User: A phenylalanine on a strand, among isoleucines and a leucine, marks this site on a GIY-YIG domain-containing protein from Bacillota. How does the starting minibinder engage it?

Target: MKIKFFEKNGVIDEKAIMAGVYQFKIGLVGDEEDNYLLLYIGESYSMIQRCGFHLYNIFQNPTYFGLSHKHLTNDKLQLIVEIYESISFEKEISNEERDKILRDKEREVIIEKQPLSQCSANDDLRENRVEIVGSAIEQLLNKQ

Starting binder: MSDIEKALQELNKALELDIEEVGKLTMADTDKLFDISMAFANGGSKEEALKKLAEVFEAAKKR

Modelled complex:
Amino acid sequence: MKIKFFEKNGVIDEKAIMAGVYQFKIGLVGDEEDNYLLLYIGESYSMIQRCGFHLYNIFQNPTYFGLSHKHLTNDKLQLIVEIYESISFEKEISNEERDKILRDKEREVIIEKQPLSQCSANDDLRENRVEIVGSAIEQLLNKQ
Amino acid sequence: MSDIEKALQELNKALELDIEEVGKLTMADTDKLFDISMAFANGGSKEEALKKLAEVFEAAKKR
Repeated sequence: MKIKFFEKNGVIDEKAIMAGVYQFKIGLVGDEEDNYLLLYIGESYSMIQRCGFHLYNIFQNPTYFGLSHKHLTNDKLQLIVEIYESISFEKEISNEERDKILRDKEREVIIEKQPLSQCSANDDLRENRVEIVGSAIEQLLNKQ
Repeated sequence: MSDIEKALQELNKALELDIEEVGKLTMADTDKLFDISMAFANGGSKEEALKKLAEVFEAAKKR
């Protein structure tokens, strides 16, 4: 599996060090990004830090985002980690207000975009997520 | 070339990752990323933050 980590047009998106909403997408290497599957939407005070932690977890247990070991070892697949929306905060805003802004924006995007592996720590939802994501990836691979 | 542009080029190179290189990341690396990001958020230099981020990923790739 190839990985684009906050890369846009061959250049790092420096806004990745900021707070904001980020997304994980998976598709075929060299395919149009519009054909990529949206796996996960999240929020953080630092998108690059949080997504680094997610990469660590995906390697430890790929079912974390509905992936499997066969996907990680498949060089036809590419994972894209990118900014959805960076957010700048005024210095005098409270941590509680920042948390609310980030969570509200994350929820808005999740509702609109319907990511395939957006299930929480519920084990039953995790098993369904692996089936849903796995089936969708097989459809992409079979369209070649 | 500005110091920020140089730091961006170094970070861009550091972030050319594959799954083998991701497997070299540790929890300690993610703690460093957090500390760097918080220093930037608290009024630190963007250039310094970008350079330190590049160092974390380059060190991980060399393990």

Advisor: All structures and binding effects here are computed predictions rather than measurements. That phenylalanine, target F5, meets binder L15, L17 and F57. The binder's first helix lies along target V11, I12 and E14, and its second reaches I3, L55, F59 and L72. Its third covers target S46, Q49, F53 and Y56, while its fourth meets I17 and I48. This design is the initial reference.

User: What does L17→F + V22→A + M27→P do?

Advisor: The calculation strongly favors it, and it becomes the reference. In the loop after helix 1, binder L17 touches only target F5, whereas F17 also reaches I3 and L55. The smaller A22, in helix 2, gives up target I3 but keeps L55, perhaps making room for the ring. P27, in helix 3, retains methionine's contacts with target F53 and Y56. Elsewhere, binder I19 gains target M1, I3 and I58, and binder L50 loses target I17. No substitution can take sole credit.

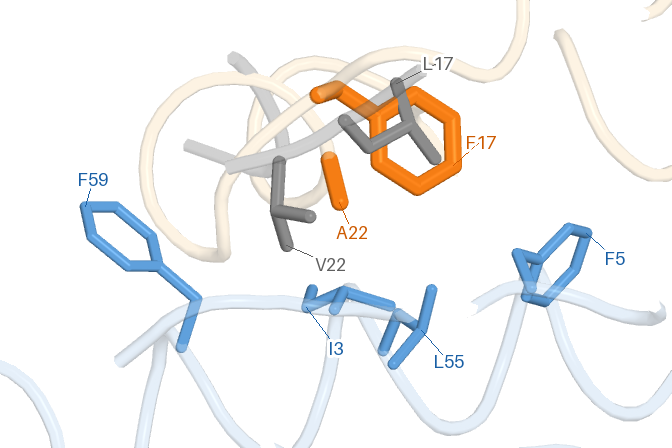
L17→F + V22→A near target I3, F5, L55 and F59, with old side chains gray, new ones orange and target residues blue. In every panel, a dashed line is a polar contact in that particular model; the text goes by what most predictions agree on, which may be fewer bonds.

User: And S2→T + E47→A, in helices 1 and 4?

Advisor: This pair is expected to enhance affinity and is carried forward. Neither position has a steady target contact before or after, so the contacts leave the gain unexplained.

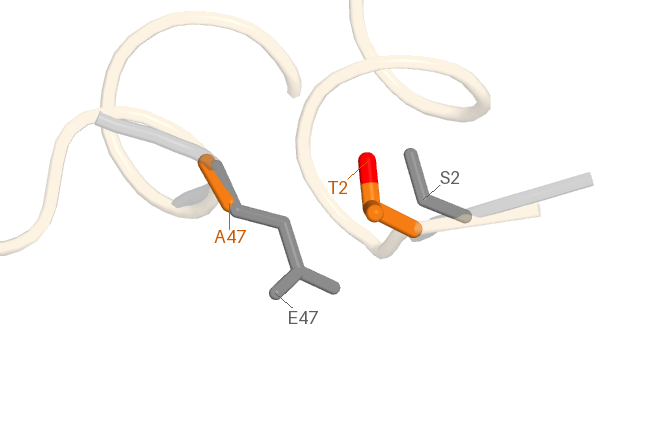
S2→T + E47→A, with no target residue close enough to draw.

User: What about I4→R + L11→M, both in helix 1?

Advisor: It is a much poorer predicted binder, so the reference stands. R4 forms a salt bridge with target E14, where isoleucine has no steady partner. M11 keeps target I12 and adds I48, and binder K46 settles against target E14 and I17. These added contacts do not explain the decline.

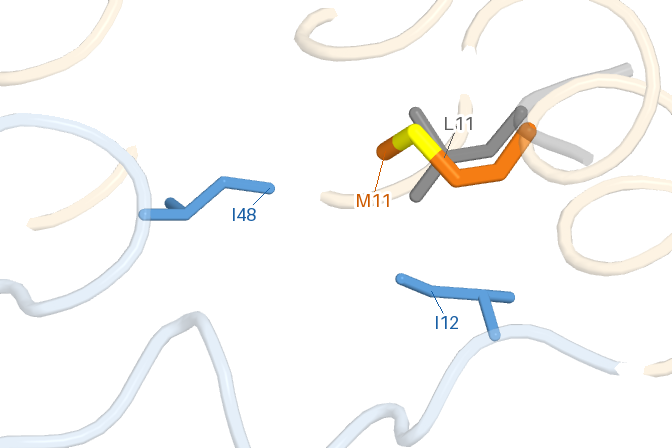
L11→M beside target I12 and I48.

User: How does I19→E + S37→N + L53→V fare?

Advisor: By the model, it is far less likely to bind, and it is dropped. No reliable bound arrangement emerges. In the reference, binder I19 in helix 2 nestles among target M1, I3, I58, F59 and L72, a greasy setting that probably suits a charge poorly. However, binder S37's hydrogen bond to target S46 and binder L53's packing against target I17 and I48 may also suffer.

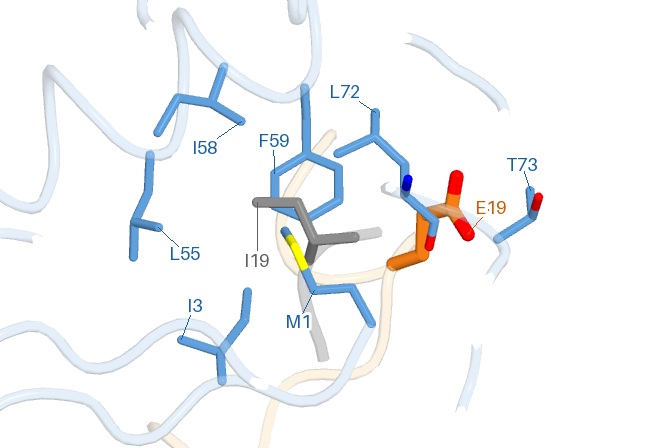
I19→E among target M1, I3, I58, F59 and L72.

User: What happens with K13→E + A22→V?

Advisor: The pair is strongly disfavored by the calculation and is not kept. Its placement is uncertain. Binder K13 has no steady target contact in the reference, while A22 rests on target L55. Valine fits the starting design, so it may crowd the newer F17, though the charge reversal could also matter.

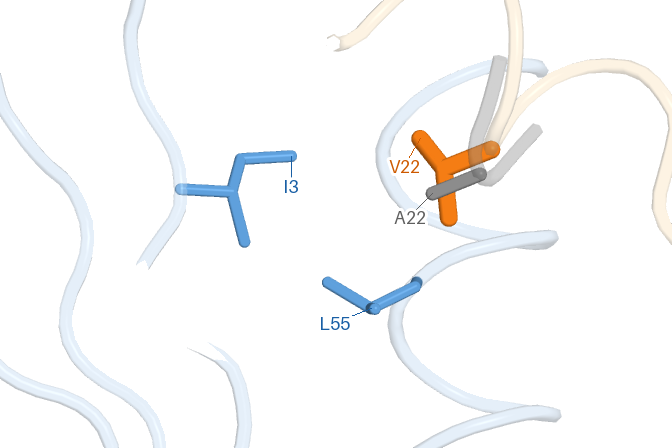
A22→V near target I3 and L55.

User: And the trial with L25→A + P27→I + F57→H?

Advisor: It is expected to reduce affinity sharply, leaving the reference unchanged. The model cannot place it with confidence. In the reference, binder loop residue L25 covers target G52, P27 meets target F53 and Y56, and F57 meets target F5 and I48. Alanine offers less surface and histidine is more polar, either of which could weaken that packing.

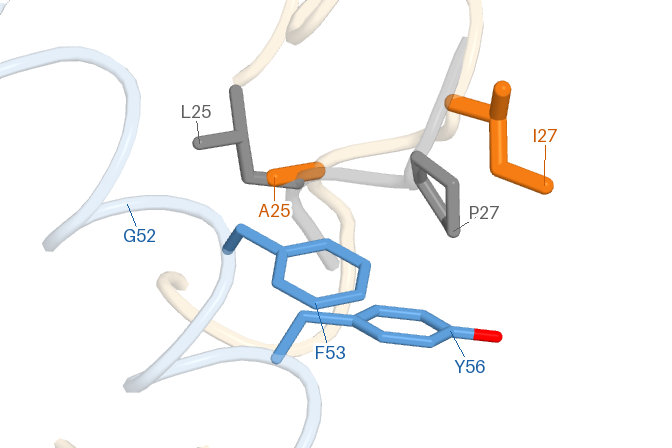
P27→I + L25→A beside target G52, F53 and Y56.

User: What comes of N12→R + E20→Y + G23→V?

Advisor: A far poorer predicted binder results, with no dependable pose, and it is set aside. In the reference, binder N12 hydrogen-bonds to the backbone of target I12, E20 leans on target F59, and G23 grazes target L55, Y56, F59 and Q60. Arginine may be too long for that bond, and valine too bulky for glycine's place.

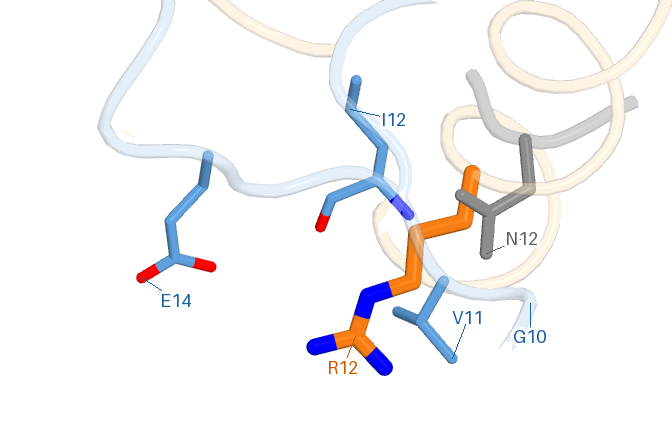
N12→R laid onto the reference pose, near target G10, V11, I12 and E14.

User: How about N12→I + P27→E + F34→A?

Advisor: The calculation heavily disfavors it, so the reference holds. With no convincing complex, the reasons are inferred: isoleucine cannot make asparagine's side-chain hydrogen bond, glutamate brings charge toward target F53 and Y56, and alanine removes the helix 3 ring that lies against target Q49.

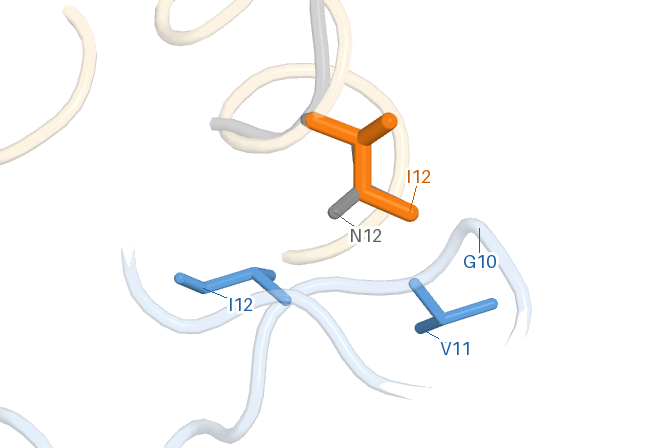
Binder N12→I overlaid on the reference pose, beside target G10, V11 and I12.

User: What does D18→Y + T26→L + S37→F give?

Advisor: This variant is much less likely to bind, by the model, and is discarded. Its position is unresolved. In the reference loops, binder D18 only brushes target M1 and I3, and T26 skims target Y56. Replacing binder S37 in helix 3 removes the hydroxyl that bonds to target S46, and the ring may not fit, though this trial cannot isolate that.

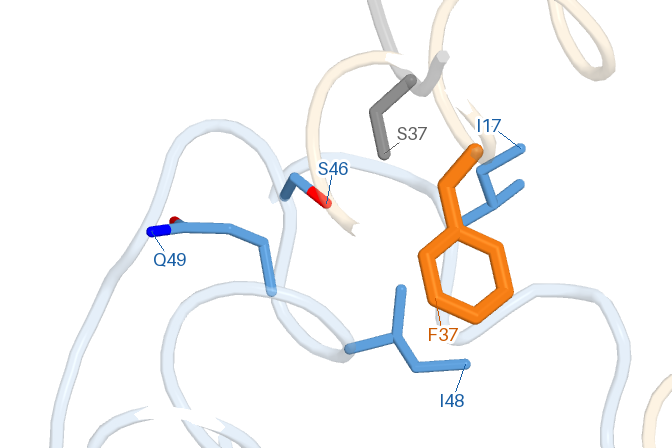
S37→F laid onto the reference pose, among target I17, S46, I48 and Q49.

User: And L15→E + F57→V, in helices 1 and 4?

Advisor: A large reduction in affinity is expected, and neither is kept. No trustworthy pose appears. In the reference both residues touch target F5, with L15 also reaching target I12 and F57 target I48. Charging one and shrinking the other plausibly disrupts this hydrophobic cluster.

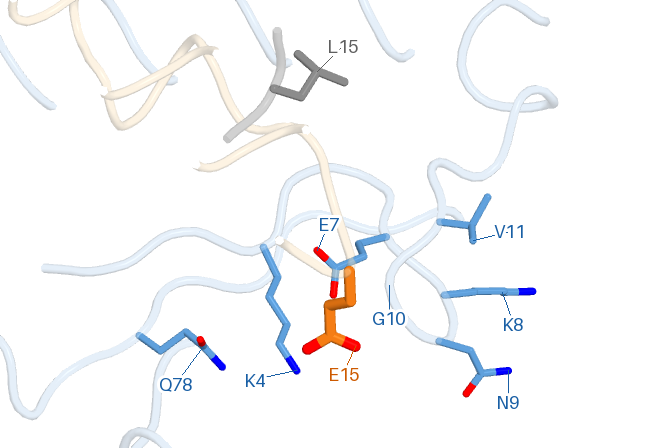
L15→E overlaid on the reference pose, with target K4, E7, K8, N9, G10, V11 and Q78.

User: What about I19→Y + G23→S, both in helix 2?

Advisor: It is strongly disfavored by the calculation and goes no further. Y19 keeps target F59 and L72 and adds T73, but loses M1, I3 and I58. S23 retains only a light touch on target Q60. Binder A22 shifts from target L55 to F59, while binder E20 loses target F59 and binder N12 loses target V11. The added bulk seems to displace the helix.

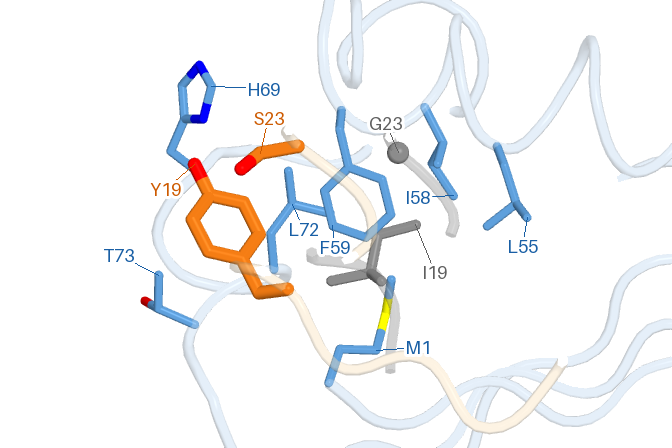
I19→Y + G23→S near target M1, L55, I58, F59, L72 and T73.

User: How does K46→L, in helix 4, compare?

Advisor: It is a better predicted binder and becomes the reference. Lysine and leucine both make only marginal contact with target E14, so the contacts offer no clear explanation. Leucine might stabilize the helix or suit the nearby nonpolar surface, but that is conjecture.

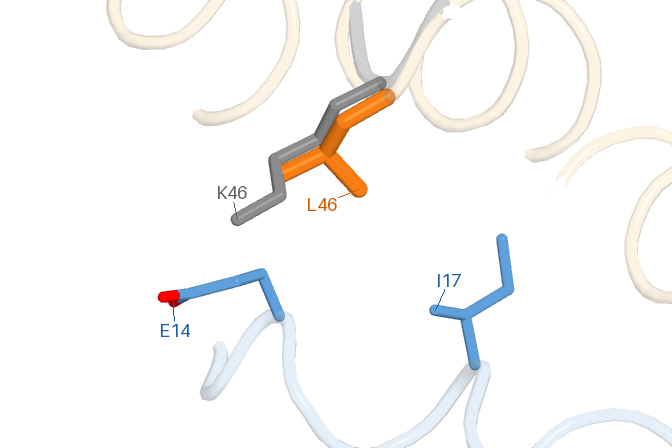
K46→L near target E14 and I17.

User: What does F57→N do on its own?

Advisor: It makes binding far less likely, by the model, so F57 stays. The variant has no reliable placement. A small polar amide probably cannot replace the ring's packing against target F5 and I48, consistent with the trials containing histidine or valine here.

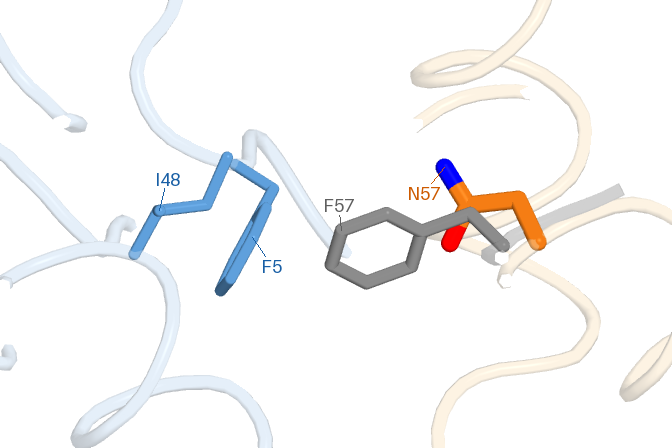
F57→N laid onto the reference pose, beside target F5 and I48.

User: And A22→F?

Advisor: This is expected to reduce affinity greatly, and alanine remains. F22 extends beyond target L55 to I3 and F5, but binder F17 loses those very partners. The rings appear to compete for one space, which also fits the crowding suspected with valine.

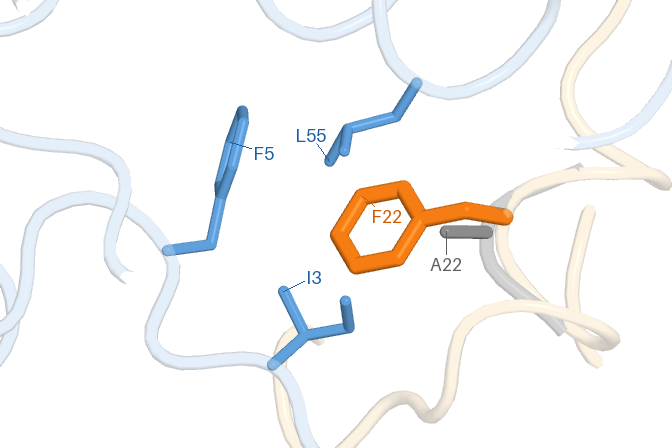
A22→F among target I3, F5 and L55.

User: What happens with F17→I + L46→K + L53→M?

Advisor: The calculation disfavors it by a wide margin, and the reference is retained. Binder I17 loses target F5 and only grazes I3 and L55. K46 forms a salt bridge with target E14, and M53 keeps target I17 and I48. Binder I19 loses target I58 and F59, and binder L50 loses target E14. Removing the ring is a plausible cause, but the trial also reverses the favored K46→L.

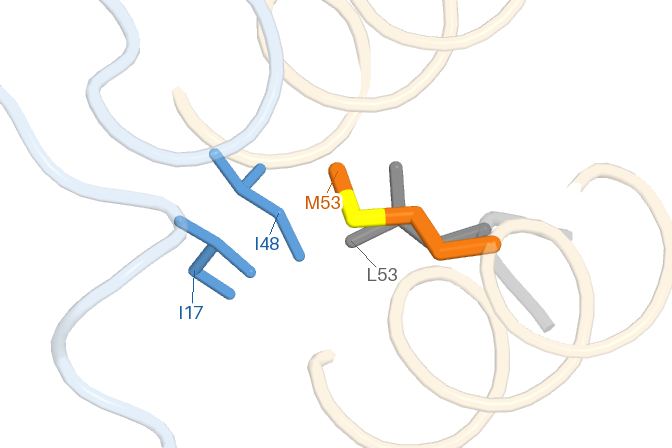
L53→M beside target I17 and I48.

User: How about L8→E + F17→E + A47→E?

Advisor: It is a much poorer predicted binder and is not adopted. The model finds no secure pose. In the reference, binder L8 lies against target E14, which could repel a glutamate, and F17 sits on nonpolar target I3, F5 and L55, where burying charge should be costly. Binder A47 has no steady partner.

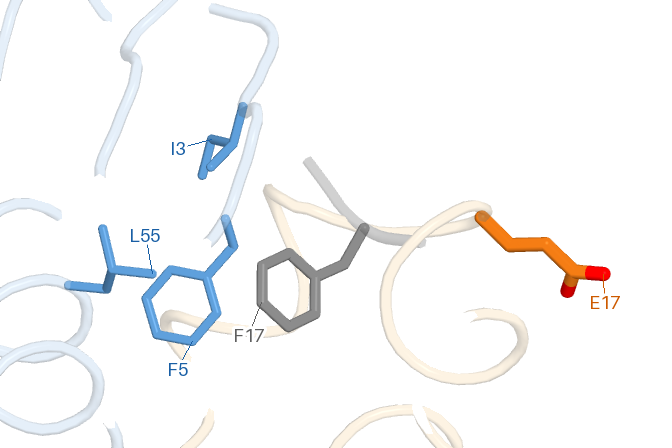
F17→E overlaid on the reference pose, near target I3, F5 and L55.

User: What does L15→Y give?

Advisor: By the model, binding becomes much less likely, so leucine stays. The bound geometry is uncertain. L15 fits against target F5 and I12, and tyrosine may be too large or too polar there. Polarity would also fit the earlier glutamate trial.

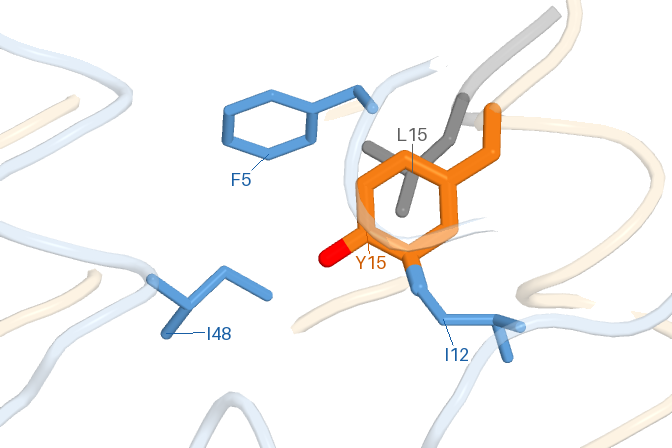
L15→Y beside target F5, I12 and I48.

User: And N12→I alone?

Advisor: It is strongly disfavored by the calculation, and asparagine is kept. The new isoleucine still touches target I12, but the hydrogen bond to that residue's backbone disappears. This suggests the bond matters beyond simple packing, in keeping with both earlier trials that replace N12.

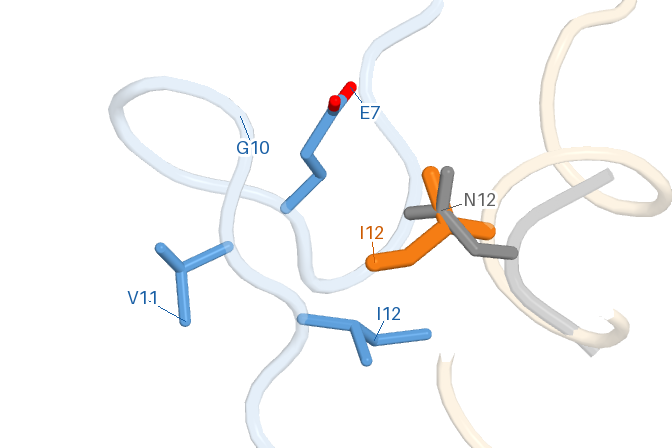
Binder N12→I near target E7, G10, V11 and I12.

User: What about G23→E?

Advisor: It is expected to reduce affinity steeply, and glycine remains. No credible pose is found. G23 lies lightly against target L55, Y56, F59 and Q60, and this close approach may leave little room for a side chain. The combinations containing valine or serine agree with that reading.

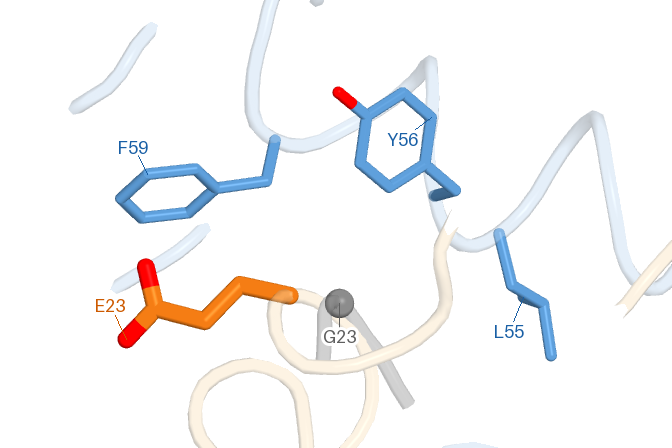
G23→E beside target L55, Y56 and F59.

User: Which design is best overall, and what does this target want?

Advisor: The best carries S2→T + L17→F + V22→A + M27→P + K46→L + E47→A. It is a far better predicted binder than the start, with a confidently modelled interface.

Final binder: MTDIEKALQELNKALEFDIEEAGKLTPADTDKLFDISMAFANGGSLAEALKKLAEVFEAAKKR

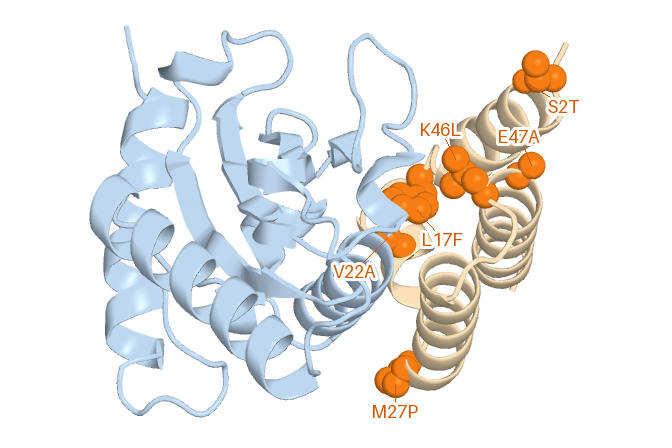
The final complex, with the target pale blue, the binder pale orange and side chains that differ from the start as orange spheres.

The predictions favor hydrophobic cover around target F5, supplied by leucine at binder position 15 and phenylalanines at 17 and 57. In helix 2, they favor isoleucine at 19 for the patch around target I58 and F59, with small residues nearby: alanine at 22 and glycine at 23. At binder position 12, they favor asparagine, which bonds to the backbone of target I12.

Binder P27 against target F53 and Y56, S37 bonded to target S46, and L53 against target I17 and I48 also contribute contacts, though none is varied alone. Leucine at 46 and the T2 and A47 pair are favored without an evident contact gain.

The predictions argue against charged or polar groups in the hydrophobic patches, bulk that competes with binder F17, and loss of the backbone hydrogen bond. An added contact or salt bridge is not enough by itself to raise predicted affinity.